A nanobody against a plant SUI1 domain-containing protein

The nanobody covers a largely helical surface of its target, a SUI1 domain-containing protein from Pentapetalae, where nonpolar side chains lie among charged ones. All structures and binding outcomes here are computed, and none rests on a laboratory measurement. Residues are numbered sequentially along each chain, not by an antibody scheme.

Target sequence: MIGSEIEIPTHFDPFTEAKELGGVGAKEYIHIRIQQRNGKKKLTTVQGLKELGLEKILKDLKKELCCNGNVVQDKEHGKIIQLQGDHRKNVSQLLVQAGLVMKDQIKIHGF

Starting nanobody: EVQLVESGGGVVQPGGSLRLSCVASRIISPFGQFAWYRQTPGNQRDWLATIAYLDRTTYADSVKGRFTVSRDNAKNTVYLQMNSLRPEDTALYYCRDENNGYWGQGTLVTVSS

A model of the two together, with the target as the first chain:
Amino acid sequence: MIGSEIEIPTHFDPFTEAKELGGVGAKEYIHIRIQQRNGKKKLTTVQGLKELGLEKILKDLKKELCCNGNVVQDKEHGKIIQLQGDHRKNVSQLLVQAGLVMKDQIKIHGF
Amino acid sequence: EVQLVESGGGVVQPGGSLRLSCVASRIISPFGQFAWYRQTPGNQRDWLATIAYLDRTTYADSVKGRFTVSRDNAKNTVYLQMNSLRPEDTALYYCRDENNGYWGQGTLVTVSS
């Protein structure tokens, strides 16, 4: 869906902004993974989201998914959202619904 | 499913202002996207403005600077503030749930002397 702010929206989807998502081979994918360590409950991680204000996104995700979570800083991959539980599918759907990423730019990794 | 009800339309003089409301029948997710459209007889619905997550907004060139979309998720309401209204703004105004494709029934705005 083209909404937001593309150059001429009257004959397109309502999204008008040129989507500045990276091409193949750039830092273009959002990686959603499931992790489980040391007998602890599962964690969902979201890596590669390039939005300012990840803490706000975390707060909204925690409320929407009724779970605990945190943002951690990784030297190599930047800020990573962590959520308790397996929320891979729901997080993917919410991020696309929100217009933060395109569906084809999400990689969901299983166990 | 979501039902959307627009209100706030009416008759106003050129240069005037109106605020339209679109009330949703269910709690609006902060991740949801909503838009305003308008339609004149015999024409397709024209997109006007979208509000998305983090209150990111976009506008059609024809209304940029005059119209402002906003929302209050606690009230399940999306707003369209329309300023500096012109006769060509006369139309039936619709809100739409952009994620699910639901339309309201529309509210009529007439700009005339």

At the outset, binder Phe31 in CDR1 and Tyr53 in CDR2 lie against the target's helices, while binder Gln33 and Asn99 hydrogen-bond to the backbone of target Gln97. Every mutation is in the binder, and each mutant is built on and compared with the running best, initially this starting design.

The first mutant, Tyr53 to Trp, is predicted to impair binding severely. The tyrosine touches target Ile57, Ala98 and Leu100 and hydrogen-bonds to Asp60. With tryptophan, no reliable complex emerges, possibly because the larger ring fits poorly and lacks the hydroxyl.

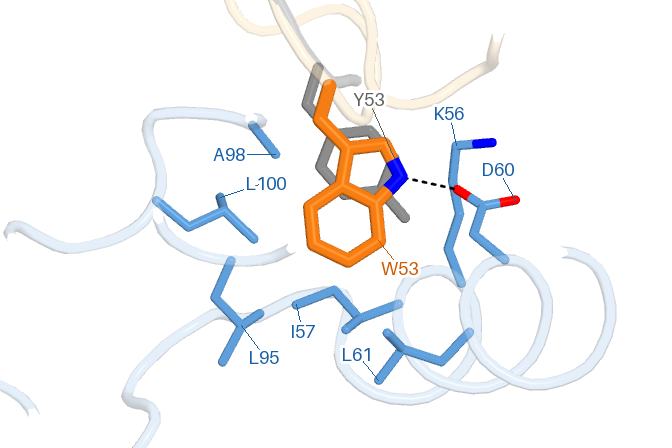
Tyr53 to Trp near target Ile57, Asp60, Ala98 and Leu100, with the old side chain in gray, the new in orange and target residues in blue. Only one of the repeated predictions is pictured each time, with dashes for its possible hydrogen bonds; only those that persist from model to model count as bonds in the text.

Arg96 to Lys, in CDR3, leaves predicted binding essentially unchanged. The binder settles a little differently, but neither of these positively charged side chains keeps in contact with the target, and the arginine stays.

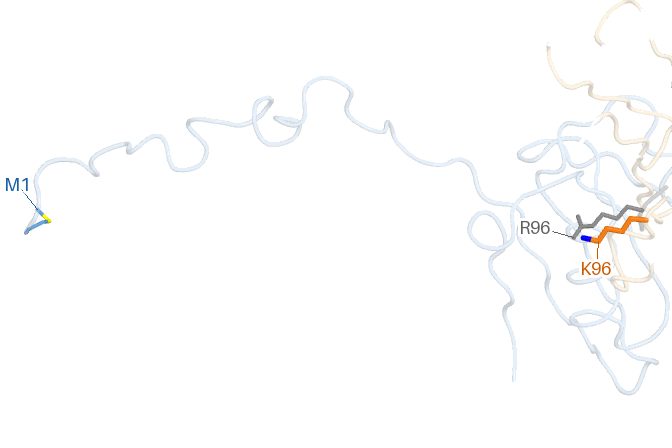
Arg96 to Lys, with target Met1.

Ser29 to Tyr with Pro30 to Glu, both in CDR1, is predicted to bind far more weakly. The serine grazes target Glu64 and Gln97 and the proline rests against Asp60, whereas the mutant cannot be placed with certainty. A glutamate beside Asp60 could be repelled, though the bulky tyrosine or the loss of proline's rigidity could also be responsible.

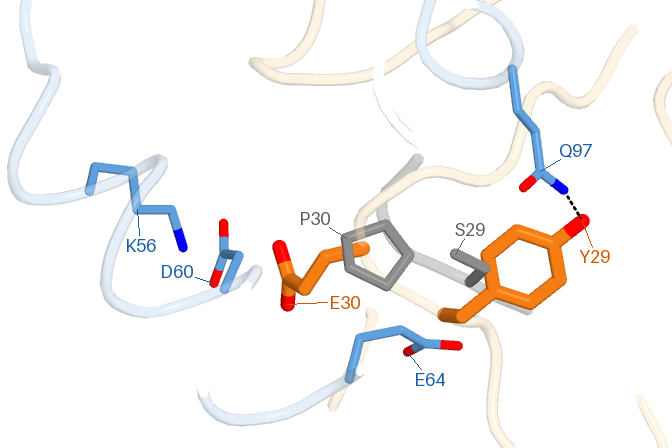
Ser29 to Tyr and Pro30 to Glu, near target Asp60, Glu64 and Gln97.

Gly32 to Val, also in CDR1, is predicted to improve binding and becomes the running best. Both residues only brush target Gln97, so their contacts do not explain the gain. The binder repositions, and valine may help by restricting a loop that glycine leaves flexible.

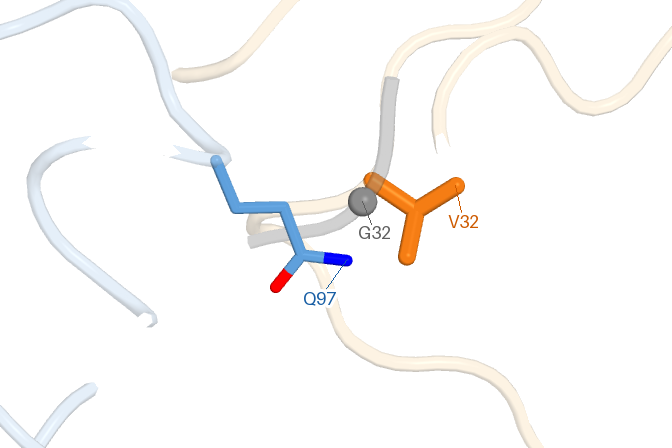
Gly32 to Val beside target Gln97.

Tighter binding is predicted for Ala52 to Asn in CDR2 with Asn99 to Tyr in CDR3, and both are carried forward. Where alanine hardly reaches target Ala98, Asn52 hydrogen-bonds to the backbone of Gly99. Tyr99 gives up the asparagine's hydrogen bond to target Gln97 but lays its ring against Val96 and Gln97. In the adjusted complex, binder Tyr53 gains hydrogen bonds to target Lys56, while some contacts of binder Phe31, Gln33 and Leu54 lapse. Either mutation, or both, may supply the benefit.

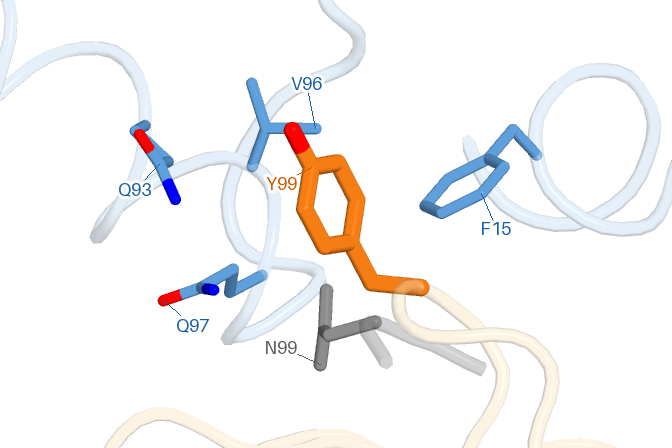
Asn99 to Tyr near target Val96 and Gln97, with the old binder laid onto the new pose.

Combining Ser29 to Glu with Phe31 to His is predicted to impair binding greatly, and no dependable binding geometry is found. In the running best, Ser29 hydrogen-bonds to target Glu64, and Phe31 lies against Asp60, Leu61, Leu94 and Ala98. Glutamate would face a like charge and histidine would bring polar atoms to a mostly nonpolar patch, so either could be at fault.

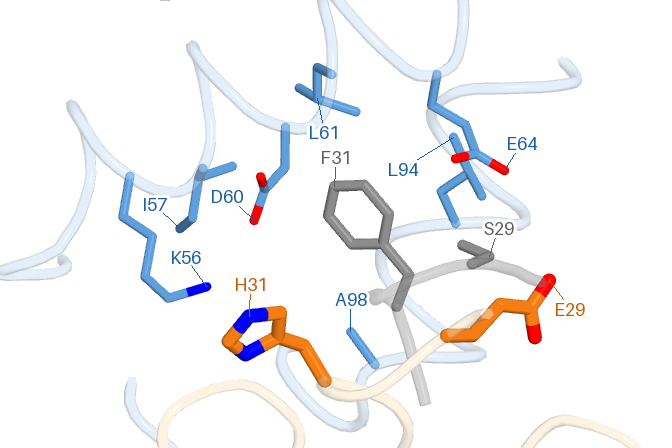
Ser29 to Glu and Phe31 to His, laid onto the earlier design's pose, near target Leu61, Glu64, Leu94 and Ala98.

Arg56 to Glu in CDR2, together with Arg96 to Thr, is predicted to bind more tightly and becomes the running best. Arg56 forms a salt bridge with target Glu51 in the starting design but by now scarcely reaches it. Glu56 pairs instead with the neighbouring target Lys50, and binder Leu54 leaves Glu51 as the complex adjusts. The new salt bridge is a plausible cause, although Thr96, which has no lasting target contact, may contribute indirectly.

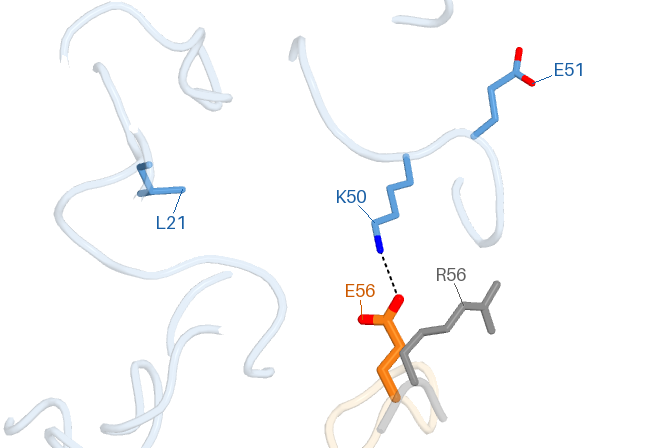
Arg56 to Glu near target Lys50 and Glu51.

The mutant pairing Tyr53 to Phe with Glu98 to Gly in CDR3 is predicted to bind more weakly. Phenylalanine keeps the ring contacts and the backbone hydrogen bond to target Ala98, but loses the hydrogen bonds to Asp60 and the Lys56 backbone. Gly98 just grazes target Phe15, and new contacts from binder Gln33, Tyr37 and Leu54 do not compensate. The missing hydroxyl probably matters, though glycine might also loosen CDR3.

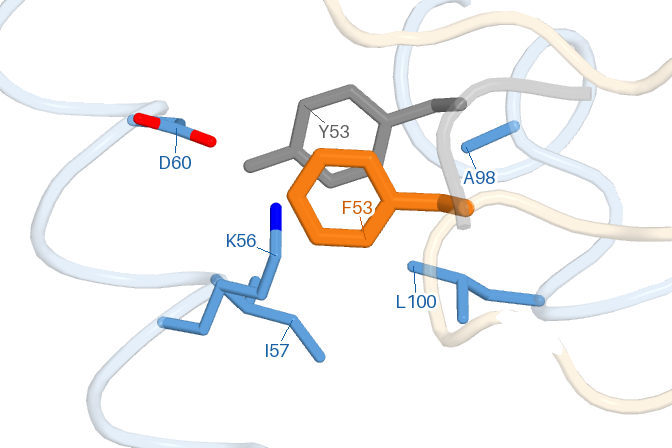
Tyr53 to Phe among target Lys56, Ile57, Asp60, Ala98 and Leu100.

Leu54 to Phe, in CDR2, makes no appreciable difference to predicted binding and is not kept. Leucine touches target Leu100, and the larger ring also reaches Gly53, Lys56 and Ile57. Binder Trp47 meets target Phe12 in the altered arrangement, but the salt bridge from binder Glu56 to target Lys50 breaks, so gains and losses may cancel.

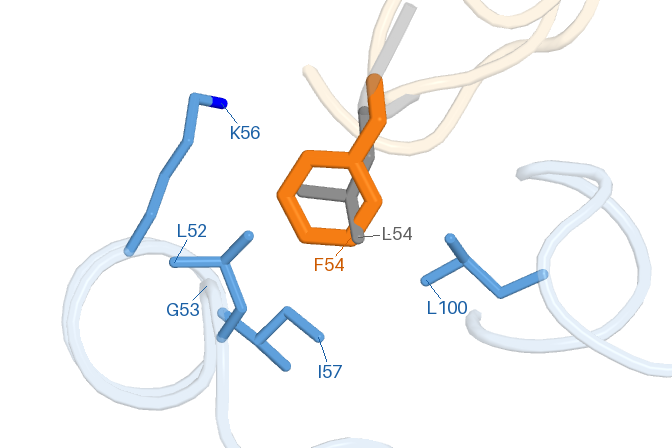
Leu54 to Phe near target Gly53, Lys56, Ile57 and Leu100.

Glu56 to Gly with Tyr99 to Asn is predicted to impair binding. Glycine cannot form the salt bridge to target Lys50. Asn99 restores a hydrogen bond to the target Gln97 backbone but abandons the tyrosine's contacts with Ile6 and Val96, and binder Phe31 loses its own backbone bond to Gln97. The result is consistent with a role for the charge pair, the aromatic ring or both.

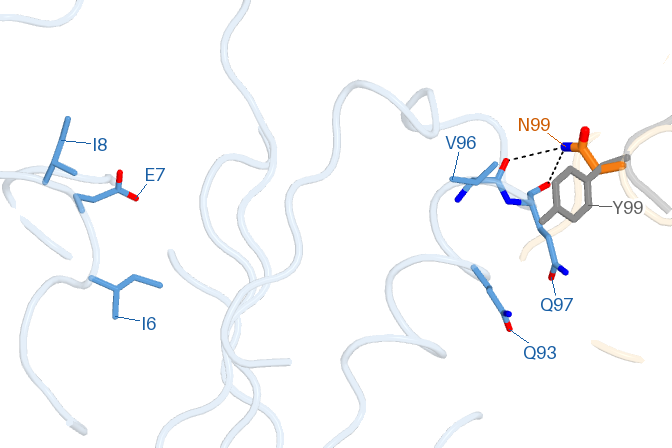
Tyr99 to Asn near target Ile6, Val96 and Gln97.

Much weaker binding is predicted for Tyr53 to Asp with Leu54 to Ser, which yields no trustworthy model of the complex. The original pair covers target Ile57, Ala98 and Leu100. Small polar replacements would likely leave that nonpolar surface uncovered, and the aspartate would bring a negative charge close to target Asp60.

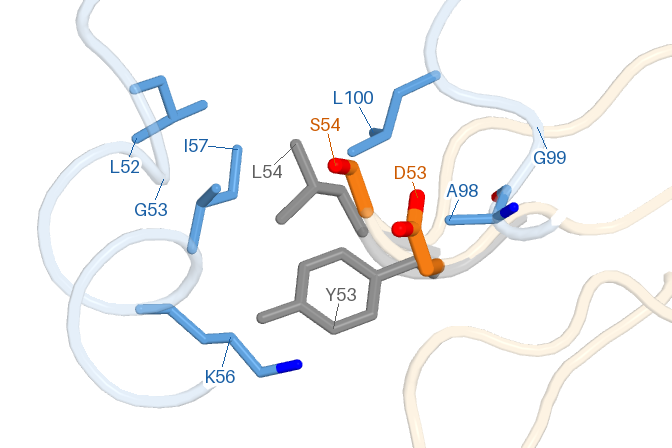
Tyr53 to Asp and Leu54 to Ser, laid onto the earlier design's pose, near target Lys56, Ile57, Ala98 and Leu100.

With Ser29 to Thr and Glu98 to Arg, predicted binding stays about level, and neither is adopted. Threonine retains a hydroxyl and the hydrogen bond to target Glu64, while Arg98 makes only glancing contact with target Phe12. Added contacts from binder Phe31 to target Glu64 and from binder Gln33 to the target Val96 backbone bring no evident advantage.

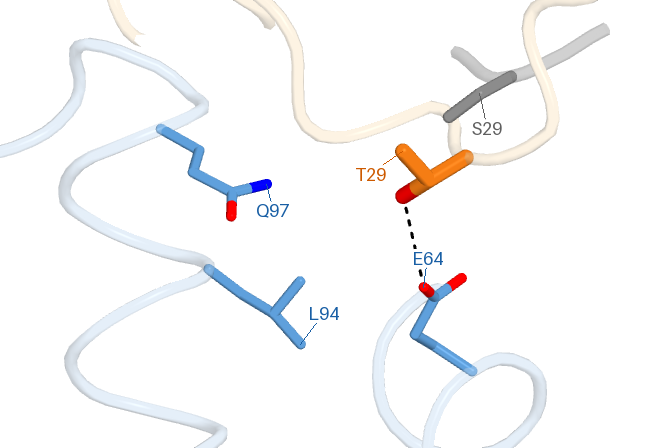
Ser29 to Thr near target Glu64, Leu94 and Gln97.

Val32 to Leu with Glu98 to Trp is predicted to bind about as well as the running best, which stands. Leucine, like valine, only skims target Gln97 and Ala98, and tryptophan finds no stable partner, so the extra bulk seems to go unused. Binder Trp47 and Leu54 pick up contacts, while binder Gln33 loses its backbone hydrogen bond to target Gln97.

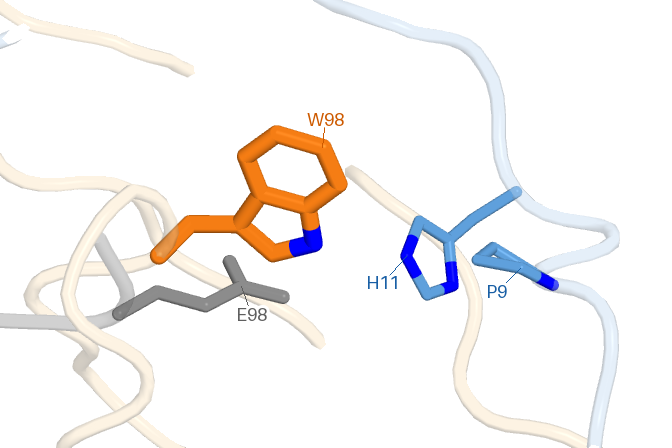
Glu98 to Trp, with target Pro9 and His11.

Phe31 to Leu together with Asn52 to Ile is predicted to impair binding sharply. Leu31 still touches target Leu94 and Ala98 and adds Glu64, but no longer reaches Leu61. Ile52 meets target Leu21 and Gly99, yet its side chain cannot hydrogen-bond to the Gly99 backbone. The binder moves and the salt bridge to target Lys50 is also lost, so the damage may have several sources.

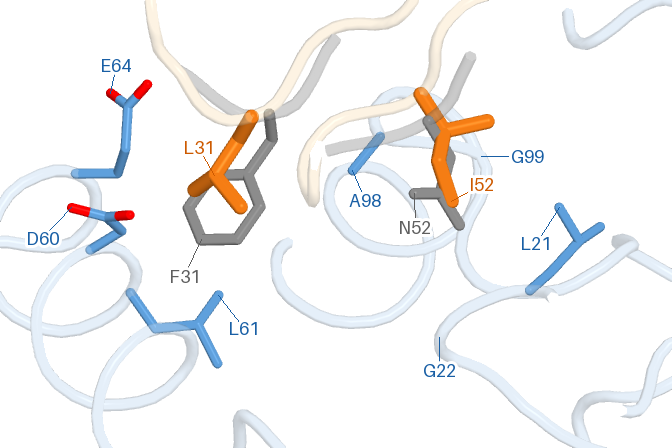
Phe31 to Leu and Asn52 to Ile, near target Leu21, Leu61, Ala98 and Gly99.

For Asn52 to Arg with Tyr99 to Asn, the prediction is far weaker binding. Arg52 loses the hold on target Gly99 and only brushes Ala98, and Asn99 again trades target Ile6 and Val96 for a bond to the Gln97 backbone. Binder Phe31 and Gln33 lose the hydrogen bonds their own backbones make to Gln97, although Gln33 forms a different one. The drop exceeds that of the earlier mutant that restores Asn99, which suggests, without proving, that arginine suits position 52 poorly.

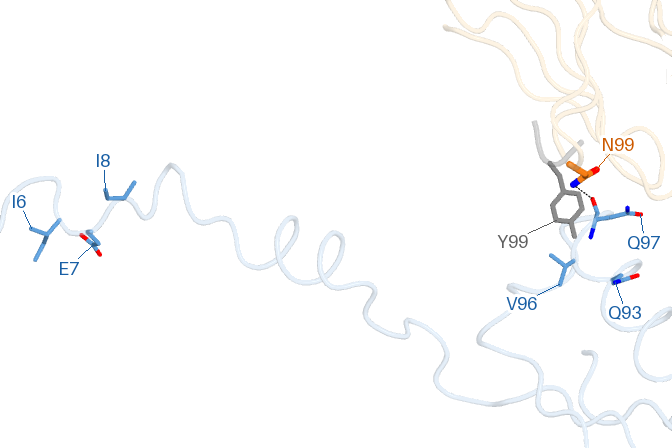
Tyr99 to Asn, with target Ile6, Gln93, Val96 and Gln97.

Phe31 to Trp with Glu98 to Asp is predicted to bind much more weakly. Tryptophan keeps all of the phenylalanine's partners and adds target Glu64, but binder Ser29 loses its hydrogen bond to that residue. Neither acid at position 98 engages the target persistently. The contacts hardly account for so large a loss, although the bigger ring may crowd the site.

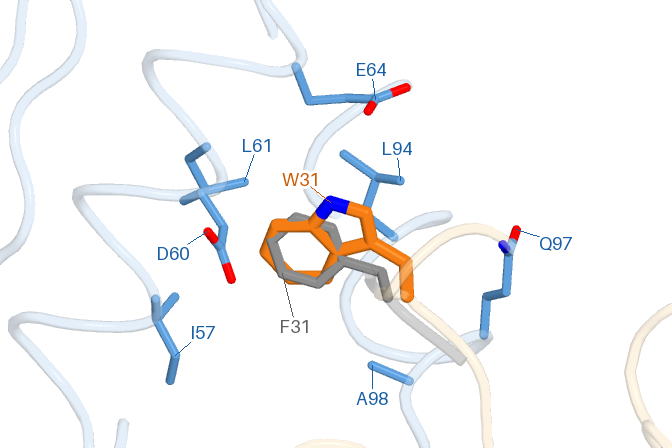
Phe31 to Trp among target Asp60, Leu61, Glu64, Leu94 and Ala98.

The best design overall carries Gly32 to Val, Ala52 to Asn, Arg56 to Glu, Arg96 to Thr and Asn99 to Tyr. It is predicted to bind far more tightly than the starting nanobody, through a confidently modelled interface.

Final nanobody: EVQLVESGGGVVQPGGSLRLSCVASRIISPFVQFAWYRQTPGNQRDWLATINYLDETTYADSVKGRFTVSRDNAKNTVYLQMNSLRPEDTALYYCTDEYNGYWGQGTLVTVSS

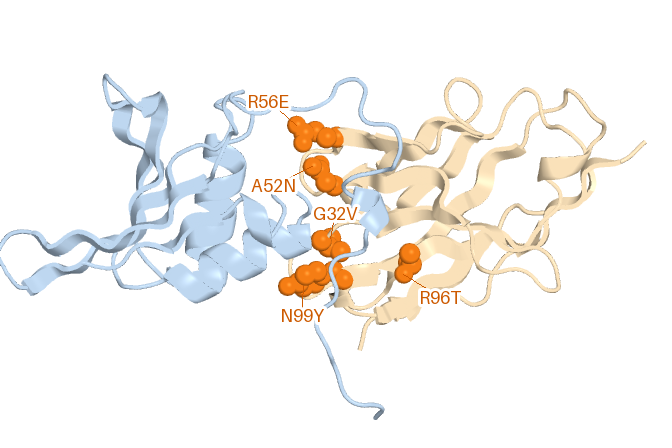
The final complex, with the target in pale blue, the binder in pale orange and side chains that differ from the start as orange spheres.

For this target, the predictions favor two central aromatic residues in the binder: Phe31 against target Leu61, Leu94 and Ala98, and Tyr53 against target Ile57 and Leu100, with a hydroxyl available to Asp60 and the Lys56 backbone. Around them, they favor a small hydroxyl side chain at binder position 29 for target Glu64, asparagine at 52 for the target Gly99 backbone, an acid at 56 for target Lys50, and tyrosine at 99 over target Ile6, Val96 and Gln97. Valine is preferred to glycine at binder position 32. Apart from that preference and tyrosine over tryptophan at 53, these choices rest on paired mutations and are less certain individually.

The predictions argue against enlarging, shrinking or making more polar either central ring, and against placing acids near target Asp60 and Glu64. Extra bulk at binder positions 54 and 98 brings no predicted gain, so added contacts appear to be worth little when they displace existing hydrogen bonds or the salt bridge.